Mutating a nanobody against a Frankia FHA domain-containing protein

The target is an FHA domain-containing protein from Frankia, and the sequence used may be just one domain of it.

Target sequence: MRTRSWAAEVAPDRAYFDRGDDGSAVFPANAASRLIPLTGARSLIGRRSRSLSISPRIDLSLDPEDTGVSRSHAVLDHPPGGPLTVTDLGSSNGTRLGDDLKLLVKGVAVELADGDRLYLGSWTRITFHAR

The binder is a 122-residue nanobody (VHH), starting from: QVQLVESGGGVVQAGGSLRLSCAASGSISGYNMLAWYRQAPGNVRRLVAAIYTAAGLINYEDSVRGRFTISRDNAENTVSLQMNSLKPEDTAIYYCNVFKNGGSGGDDESSWGQGTQVTVSS

Structure prediction before any mutation:
């Protein structure tokens, strides 16, 4: 049985932002990337909600906030000995995989490989690193 | 906006079981998340169990995993919580919630029941 350690690198992506048609969004110049270890079997991607007790492992409500990301956007599953998968939970703007920005089917788990990239919200890229 | 009414609360001895039911006034099929929360005295309201409807995924708070089972019935527009092996620390007001992610720039939609008391005596 093989067990991998995963991390998510969260960063703004100018090319992704520029392909969007939403003129009201502002690209967050000077925002640094964040490296977030994935330490549990399930990690939520979203934005924080105190009233709904939503505290995502990958929290896009931190400064700078990406309001194009849903509060309950997607979940990462990594059961012991299994692959890392992502599932869109019913996001408003979708979850996209790879350079061709392929829209994931809501509710369908997709296996991630080392180096895979997700795009969501107005400008957010998440790159996954196996260790 | 859907109205939610919880039922099934009460007083039970430790080790016992209760089944909570949440009746919705309309369809629950359009919501992204169906959930039970609880609030113990002096504490914030916390998630107990959730169904993420698009994926059919179920999530439980660690302290209830293996003891509680959330389920839904779309035909009856109900969400249920079977609670087994109850402990005094499960004592709380239990709330039903339905949630839908808002559109881009729009507000999330959320509805809460008024709650049902569960009291577990030692």
């Amino acid at each position: 049985m093989r067990t991998r350690s995963w991390a998510a690198e969260v960063a703004p992506d100018r090319a992704y932002f520029d392909r969007g048609d939403d003129g009201s969004a502002v690209f967050p110049a000077n925002a640094a990337s964040r490296l977030i270890p994935l330490t549990g079997a399930r990690s939520l991607i979203g934005r924080r909600s105190r009233s709904l007790s939503i505290s995502p492992r990958i929290d896009l409500s931190l400064d700078p906030e990406d309001t194009g990301v849903s509060r309950s956007h997607a979940v990462l599953d990594h059961p012991p000995g299994g692959p890392l998968t992502v599932t869109d939970l019913g996001s408003s703007n979708g979850t996209r995989l790879g350079d061709d920005l392929k829209l994931l089917v809501k509710g369908v788990a997709v296996e991630l490989a080392d180096g895979d990239r997700l795009y969501l919200g107005s400008w957010t890229r998440i790159t996954f690193h196996a260790r | 906006q859907v109205q939610l009414v919880e039922s099934g609360g009460g007083v039970v001895q430790a080790g016992g079981s209760l089944r909570l039911s949440c009746a919705a006034s309309g369809s629950i099929s359009g919501y992204n998340m169906l959930a039970w929360y609880r609030q113990a005295p002096g504490n914030v309201r916390r998630l107990v169990a959730a169904i993420y409807t698009a994926a059919g995924l179920i999530n439980y708070e660690d302290s209830v995993r293996g003891r509680f089972t959330i389920s839904r019935d779309n035909a009856e527009n109900t969400v249920s919580l079977q609670m087994n092996s109850l402990k005094p620390e499960d004592t709380a007001i239990y709330y039903c919630n339905v949630f839908k992610n808002g559109g881009s720039g729009g507000d999330d939609e959320s509805s809460w029941g008024q709650g049902t008391q569960v009291t577990v005596s030692s």

The site on the target consists mostly of loops, including Ser70 to Ser72, Leu89 to Asn93, Lys106 and Gly107. It also takes in the helical residue Leu52, its neighbour Ser53, and the strand residues Arg42, Val75, Asp77 and Thr87. Numbering runs sequentially along each chain and follows no antibody scheme. All structures are computed, and every statement about binding is a prediction from a modelled interface, not a measurement. Each step mutates the incumbent, the best design so far, and is compared with it.

Step 1 is Asp108→Ser in CDR3, and predicted affinity decreases sharply. The aspartate forms a salt bridge with target Arg71, whereas the serine variant cannot be placed on the target with confidence. A short, neutral side chain probably offers the arginine too little. The starting design remains the incumbent.

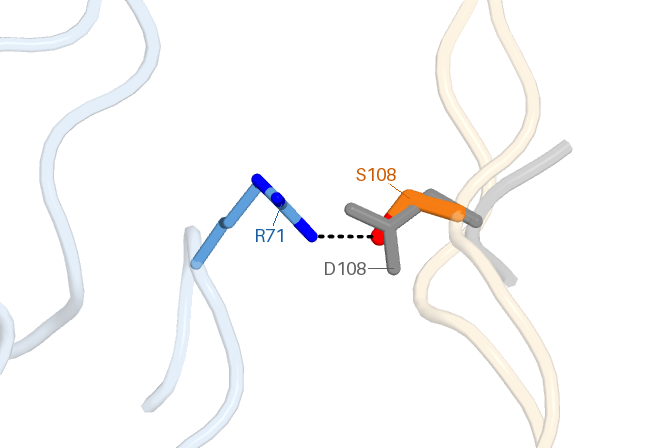
Asp108→Ser beside target Arg71, with the old side chain in gray, the new one in orange and the target in blue. Only one of the repeated predictions is pictured each time, with dashes for its possible hydrogen bonds; some don't hold up in repeat predictions, and the text doesn't count them.

Step 2 tries Asp108→Leu at the same position. Predicted binding is weaker. The salt bridge with target Arg71 disappears, the leucine finds no lasting partner, and the nanobody sits differently on the target. Losing the arginine contact with nothing in exchange seems to be the cost, and Asp108 stays.

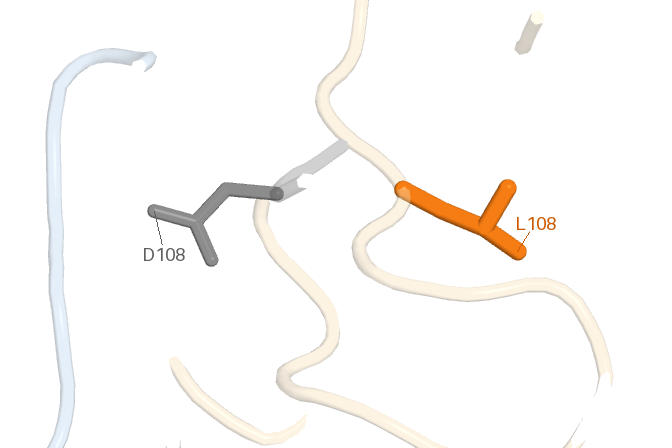
Asp108→Leu, with the old binder superimposed on the new pose.

Step 3, Ala55→Asn in CDR2, is predicted to be strongly deleterious. The alanine's methyl group rests against target Gly107, and with asparagine no reliable binding geometry emerges. Glycine lets a partner come very close to the backbone, so there may be no room for a larger, polar group. The mutation is dropped.

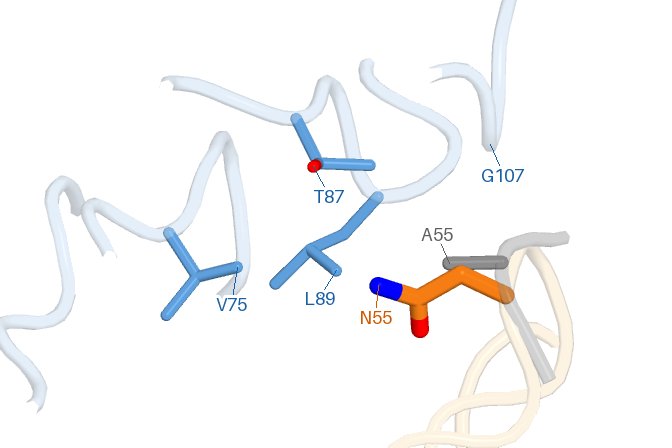
Ala55→Asn among target Val75, Thr87, Leu89 and Gly107.

Step 4 pairs Asn101→Leu with Gly103→Pro, both in CDR3, and the modelled interaction gets much weaker. Asn101 lies against target Ser70 and hydrogen-bonds to the backbone of target Ser72 and Gly90, while Gly103 only grazes target Ser92. The variant has no dependable placement. A leucine side chain cannot make those hydrogen bonds, a plausible cause, but this step cannot separate the two mutations. The pair is discarded.

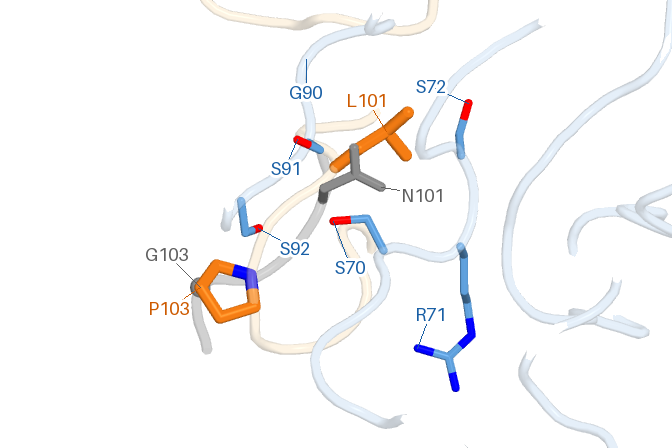
Asn101→Leu and Gly103→Pro overlaid on the earlier pose, with target Ser70 to Ser72 and Gly90 to Ser92.

Step 5 makes Asn97→Glu at the base of CDR3. Predicted binding is greatly reduced. The asparagine has only marginal contact with target Leu52, yet the variant yields no convincing complex. Such a small contact does not explain the loss, although a charge near a hydrophobic residue could be unfavorable. Asn97 stays.

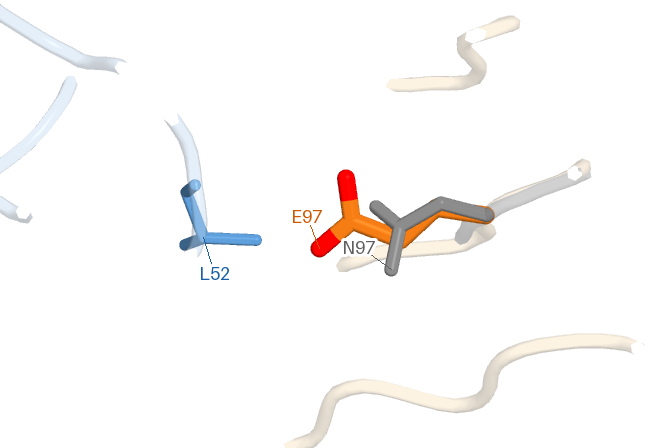
Asn97→Glu overlaid on the earlier pose, near target Leu52.

With Tyr52→Gln in CDR2, step 6, predicted affinity decreases. The tyrosine sits against target Leu89. Glutamine keeps that contact and adds a hydrogen bond to target Ser72, while binder Asn32 gains one to the backbone of target Leu89. The extra bonds apparently do not make up for putting a polar amide against a hydrophobic side chain, and the tyrosine is retained.

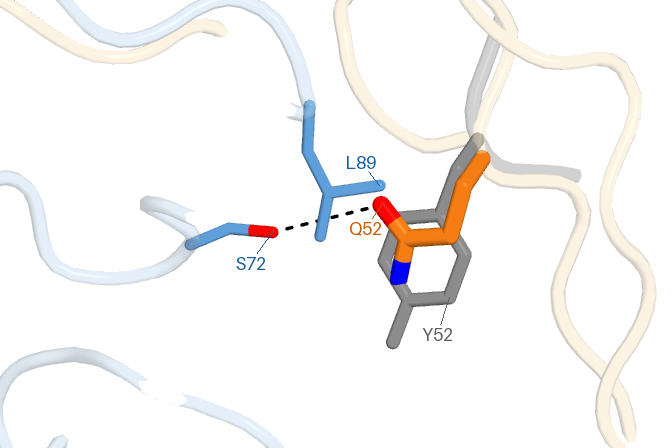
Tyr52→Gln with target Ser72 and Leu89.

Step 7, Ser104→Gly in CDR3, is predicted to be neutral. The serine brushes target Asp22 and Asn93, and the glycine makes no consistent contact. Those peripheral contacts seem to contribute little in this design. The incumbent stands.

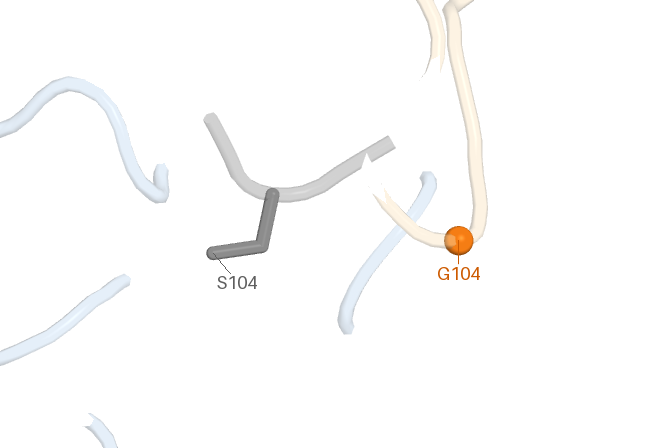
Ser104→Gly, with the old binder superimposed on the new pose.

Step 8 combines Ala54→Lys in CDR2 with Asp108→Glu in CDR3. Predicted binding is far weaker. Ala54 lightly touches target Asp88, Leu89, Gly90, Lys106 and Gly107, and binder Asp108 pairs with target Arg71; the variant's position on the target is uncertain. The new lysine might be repelled by target Lys106, or the longer glutamate might fit the salt bridge poorly despite keeping its charge. Neither effect is isolated, and neither mutation is kept.

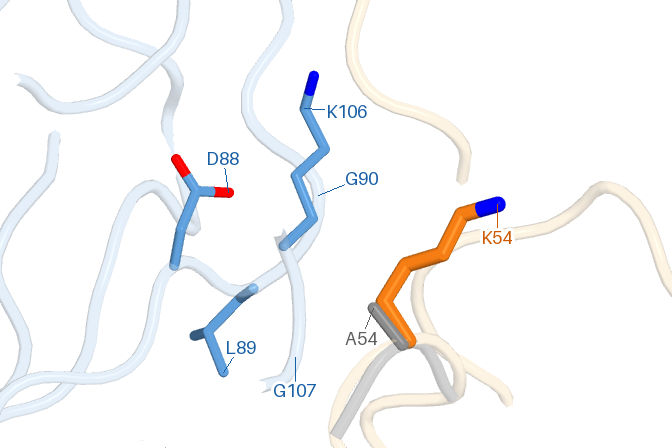
Ala54→Lys with target Asp88, Leu89, Gly90, Lys106 and Gly107.

Step 9 makes Ala54→Leu, and predicted affinity increases. Like alanine, leucine only skims target Leu89, Gly90, Lys106 and Gly107, and the faint contact with target Asp88 goes. Elsewhere, binder Asn101 now packs against target Ser72. A larger nonpolar side chain may help the loops settle, though the leucine's own contacts do not explain the gain. This variant becomes the incumbent.

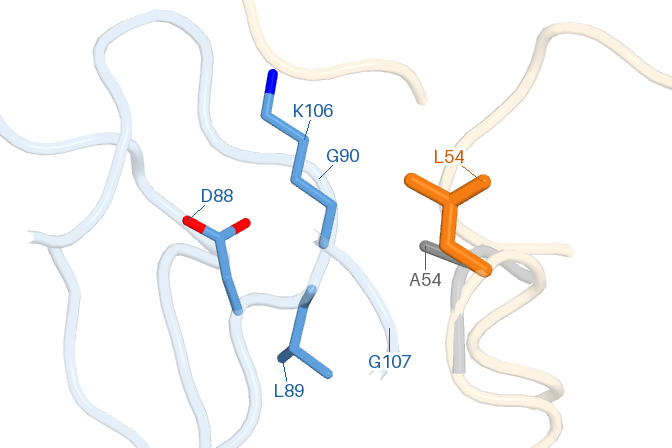
Ala54→Leu with target Asp88, Leu89, Gly90, Lys106 and Gly107.

Step 10 joins Gly30→Asn in CDR1 to Ile58→Tyr in CDR2. The modelled interaction gets stronger. Position 30 has no persistent target contact before or after. Ile58, which makes a backbone hydrogen bond to target Arg42 in the starting design, scarcely reaches it in the incumbent, and Tyr58 restores that bond. Because the bond uses the binder's backbone, any help from the ring is probably indirect. The credit cannot be divided, and both mutations are carried forward.

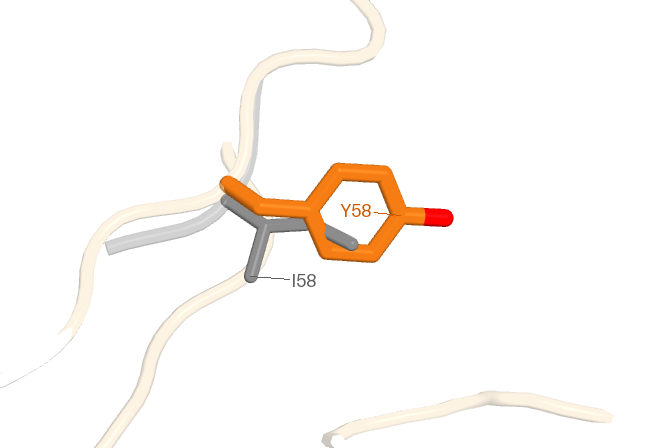
A close view of Ile58→Tyr on the binder.

Step 11 is Leu57→Tyr in CDR2, and predicted binding is much reduced. Leucine makes only glancing contact with target Arg42, Val75 and Asp77. Tyrosine presses against all three and hydrogen-bonds to the two charged ones. Binder Leu54 also gains packing with target Lys106, and binder Asn59 a hydrogen bond to target Arg42. These added contacts do not account for the outcome; crowding or the cost of burying charged groups may outweigh them. Leu57 stays.

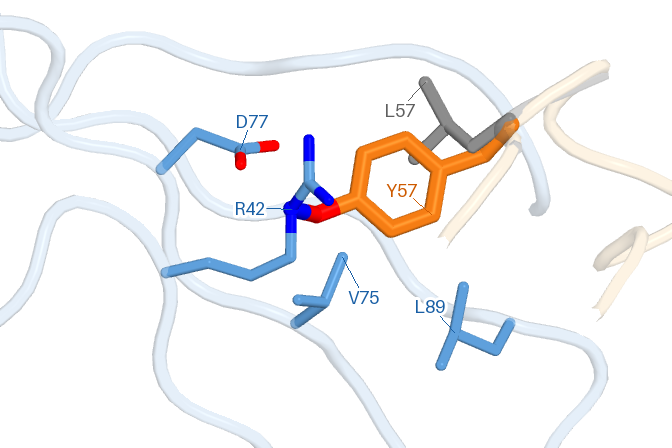
Leu57→Tyr with target Arg42, Val75, Asp77 and Leu89.

Step 12, Ala55→Gly in CDR2, is predicted to be deleterious. Without the methyl group, packing against target Gly107 fades to a light touch on that residue and target Thr87. Binder Leu57 now leans on Thr87, apparently without compensating. Taken with the asparagine result, this suggests a space that suits alanine's size, and Ala55 is retained.

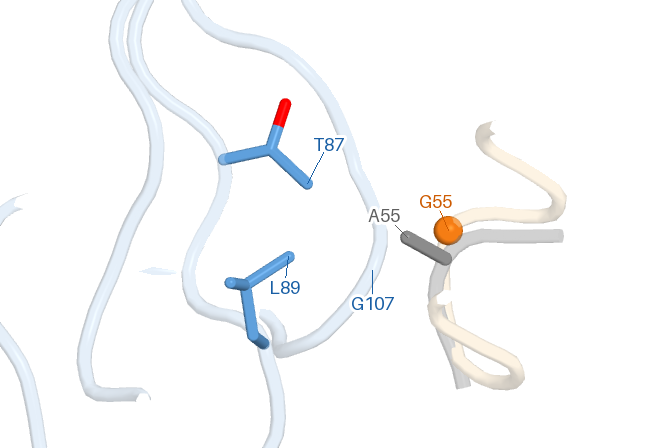
Ala55→Gly with target Thr87, Leu89 and Gly107.

Step 13 tries Leu57→Glu. Predicted affinity decreases steeply. The leucine sits at the edge of target Arg42, Val75 and Asp77, and the glutamate variant gives no trustworthy arrangement. Glutamate could in principle pair with the arginine, but it would also face an aspartate and a valine. As with tyrosine, a polar group may be costly on this mixed surface. The mutation is set aside.

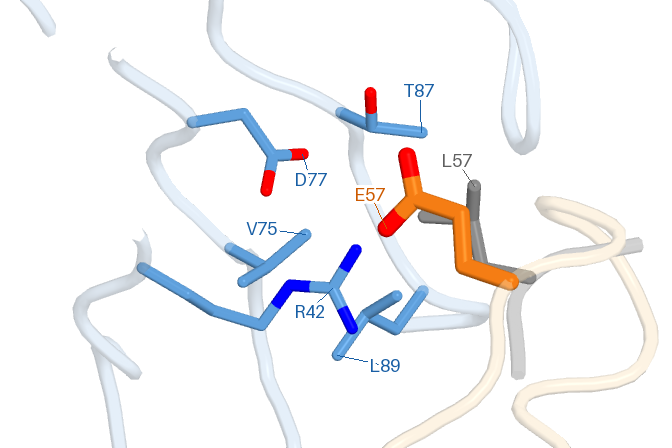
Leu57→Glu with target Arg42, Val75, Asp77, Thr87 and Leu89.

Step 14 makes Asp108→Tyr in CDR3, and predicted binding is essentially unchanged. The salt bridge gives way to packing against target Arg71 and Leu52, while binder Asn101 loses its packing with target Ser72. An aromatic ring can lie along an arginine, and this seems to replace the charge pair in a way that serine and leucine do not. With no clear gain, Asp108 stays.

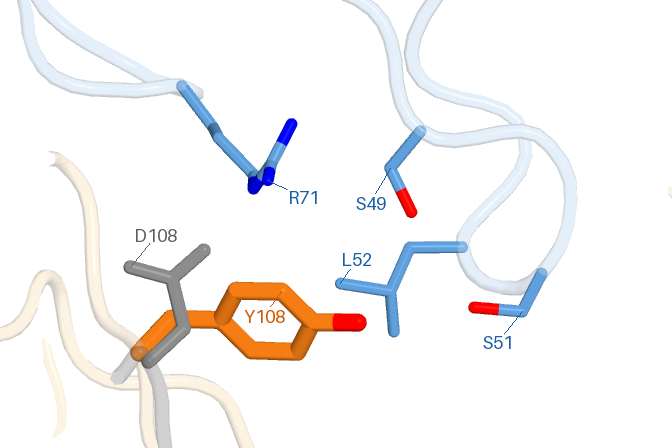
Asp108→Tyr with target Ser49, Ser51, Leu52 and Arg71.

Step 15 couples Leu54→Glu in CDR2 with Asn97→Gly in CDR3. The modelled interaction gets far weaker. Glu54 sits more firmly against target Leu89 and Gly90 than leucine does, and Gly97 loses the slight contact with target Leu52. Binder Asn32 gains a hydrogen bond to the backbone of target Gly90, and binder Tyr37 gains packing with target Ser53, but binder Asn101 no longer packs against target Ser72. A partly buried charge or a looser CDR3 base could be responsible. Both mutations are dropped.

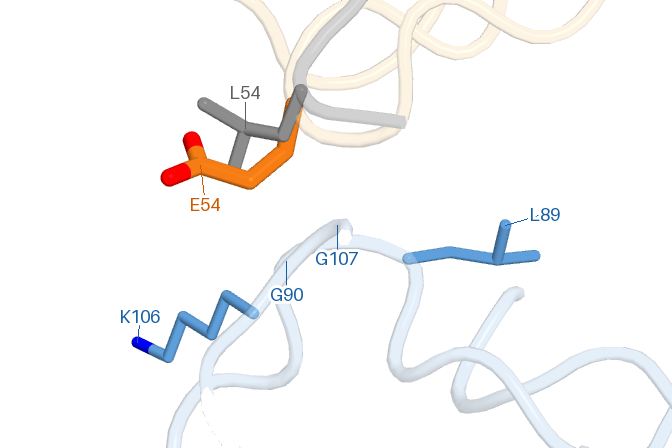
Leu54→Glu with target Leu89, Gly90, Lys106 and Gly107.

Step 16, Gly103→Pro alone in CDR3, is predicted to be beneficial. Both residues merely graze target Ser92, so the contacts offer no explanation. Proline restricts the backbone and may hold this glycine-rich loop in a useful shape. The result also points to Asn101→Leu as the likely problem in step 4, although the background has since changed. Pro103 joins the incumbent.

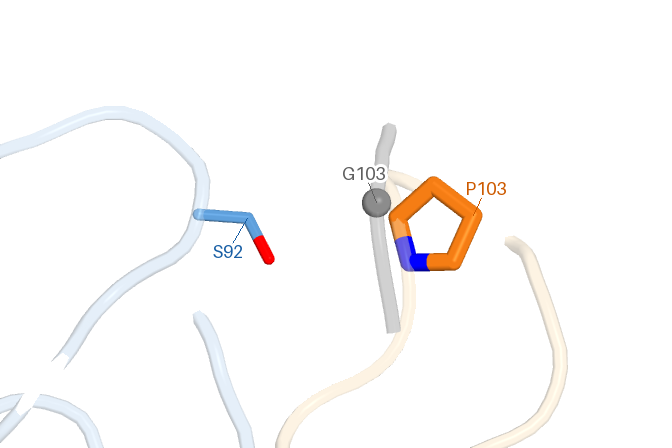
Gly103→Pro beside target Ser92.

Step 17 is Tyr52→Leu in CDR2, and predicted affinity stays about the same. The new leucine rests on target Leu89 as the tyrosine does, and binder Asn59 gains a hydrogen bond to target Arg42. Set beside the glutamine result, this suggests that hydrophobic surface matters here more than an aromatic ring. The incumbent keeps its tyrosine.

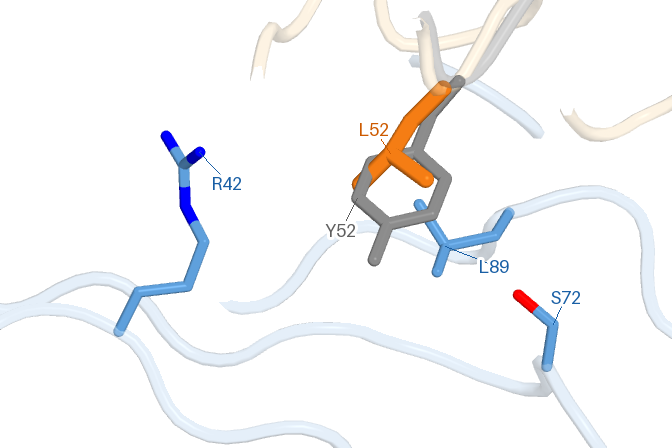
Tyr52→Leu with target Arg42, Ser72 and Leu89.

Step 18 combines Asn101→Arg and Gly105→Asp in CDR3. Predicted binding is much weaker. Asn101 nestles against target Ser70 and Ser72 and hydrogen-bonds to the backbone of target Ser72 and Gly90, while Gly105 just reaches target Thr67. The variant cannot be positioned reliably. Arginine is probably too long to reproduce the asparagine's bonds, but the aspartate's charge or the loss of glycine's flexibility may also contribute. Neither is kept.

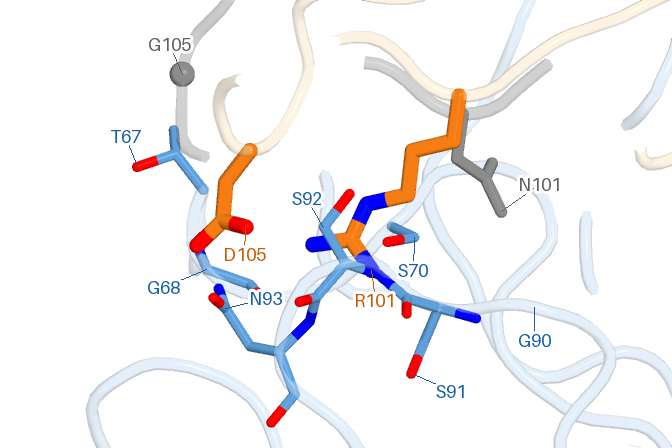
Asn101→Arg and Gly105→Asp overlaid on the earlier pose, with target Thr67, Gly68, Ser70 and Gly90 to Asn93.

The best design overall is the incumbent from step 16, carrying Gly30→Asn, Ala54→Leu, Ile58→Tyr and Gly103→Pro. Its predicted binding is far stronger than that of the starting design, and its interface is modelled with confidence.

Final sequence: QVQLVESGGGVVQAGGSLRLSCAASGSISNYNMLAWYRQAPGNVRRLVAAIYTLAGLYNYEDSVRGRFTISRDNAENTVSLQMNSLKPEDTAIYYCNVFKNGPSGGDDESSWGQGTQVTVSS

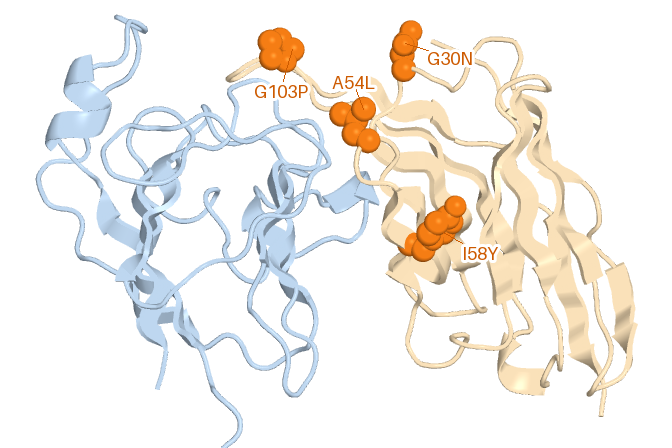
The whole final complex, with the target in pale blue, the binder in pale orange and the side chains that differ from the start as orange spheres.

Against this target, the predictions favor a binder whose CDR3 fits closely to the exposed loops. A compact polar side chain, Asn101, bonds to the backbone of target Ser72 and Gly90, supported by hydrogen bonds from the binder's Gly102 backbone to target Ser92 and from binder Ser104 to the backbone of target Thr67. Position 108 needs to engage target Arg71, through either an aspartate's charge or a tyrosine's ring. In the final model, binder Tyr37, Phe99 and Trp112 gather around target Leu52, and the backbone of binder Arg45 bonds to target Ser53, though no step tests these four residues.

In CDR2, the predictions favor tyrosine or leucine at position 52 against target Leu89, alanine at 55 against target Gly107, and leucines at 54 and 57. The predicted gains come from lightly contacting or noncontacting positions: Leu54, Pro103, and Tyr58 together with Asn30. The models disfavor leaving target Arg71 without a partner, enlarging or shrinking Ala55, and placing glutamine at 52, tyrosine or glutamate at 57, or glutamate at 97. Replacing Asn101 or putting a charge at 54 also looks risky, although that evidence comes only from paired mutations. Extra contacts alone are no sign of stronger predicted binding at this site.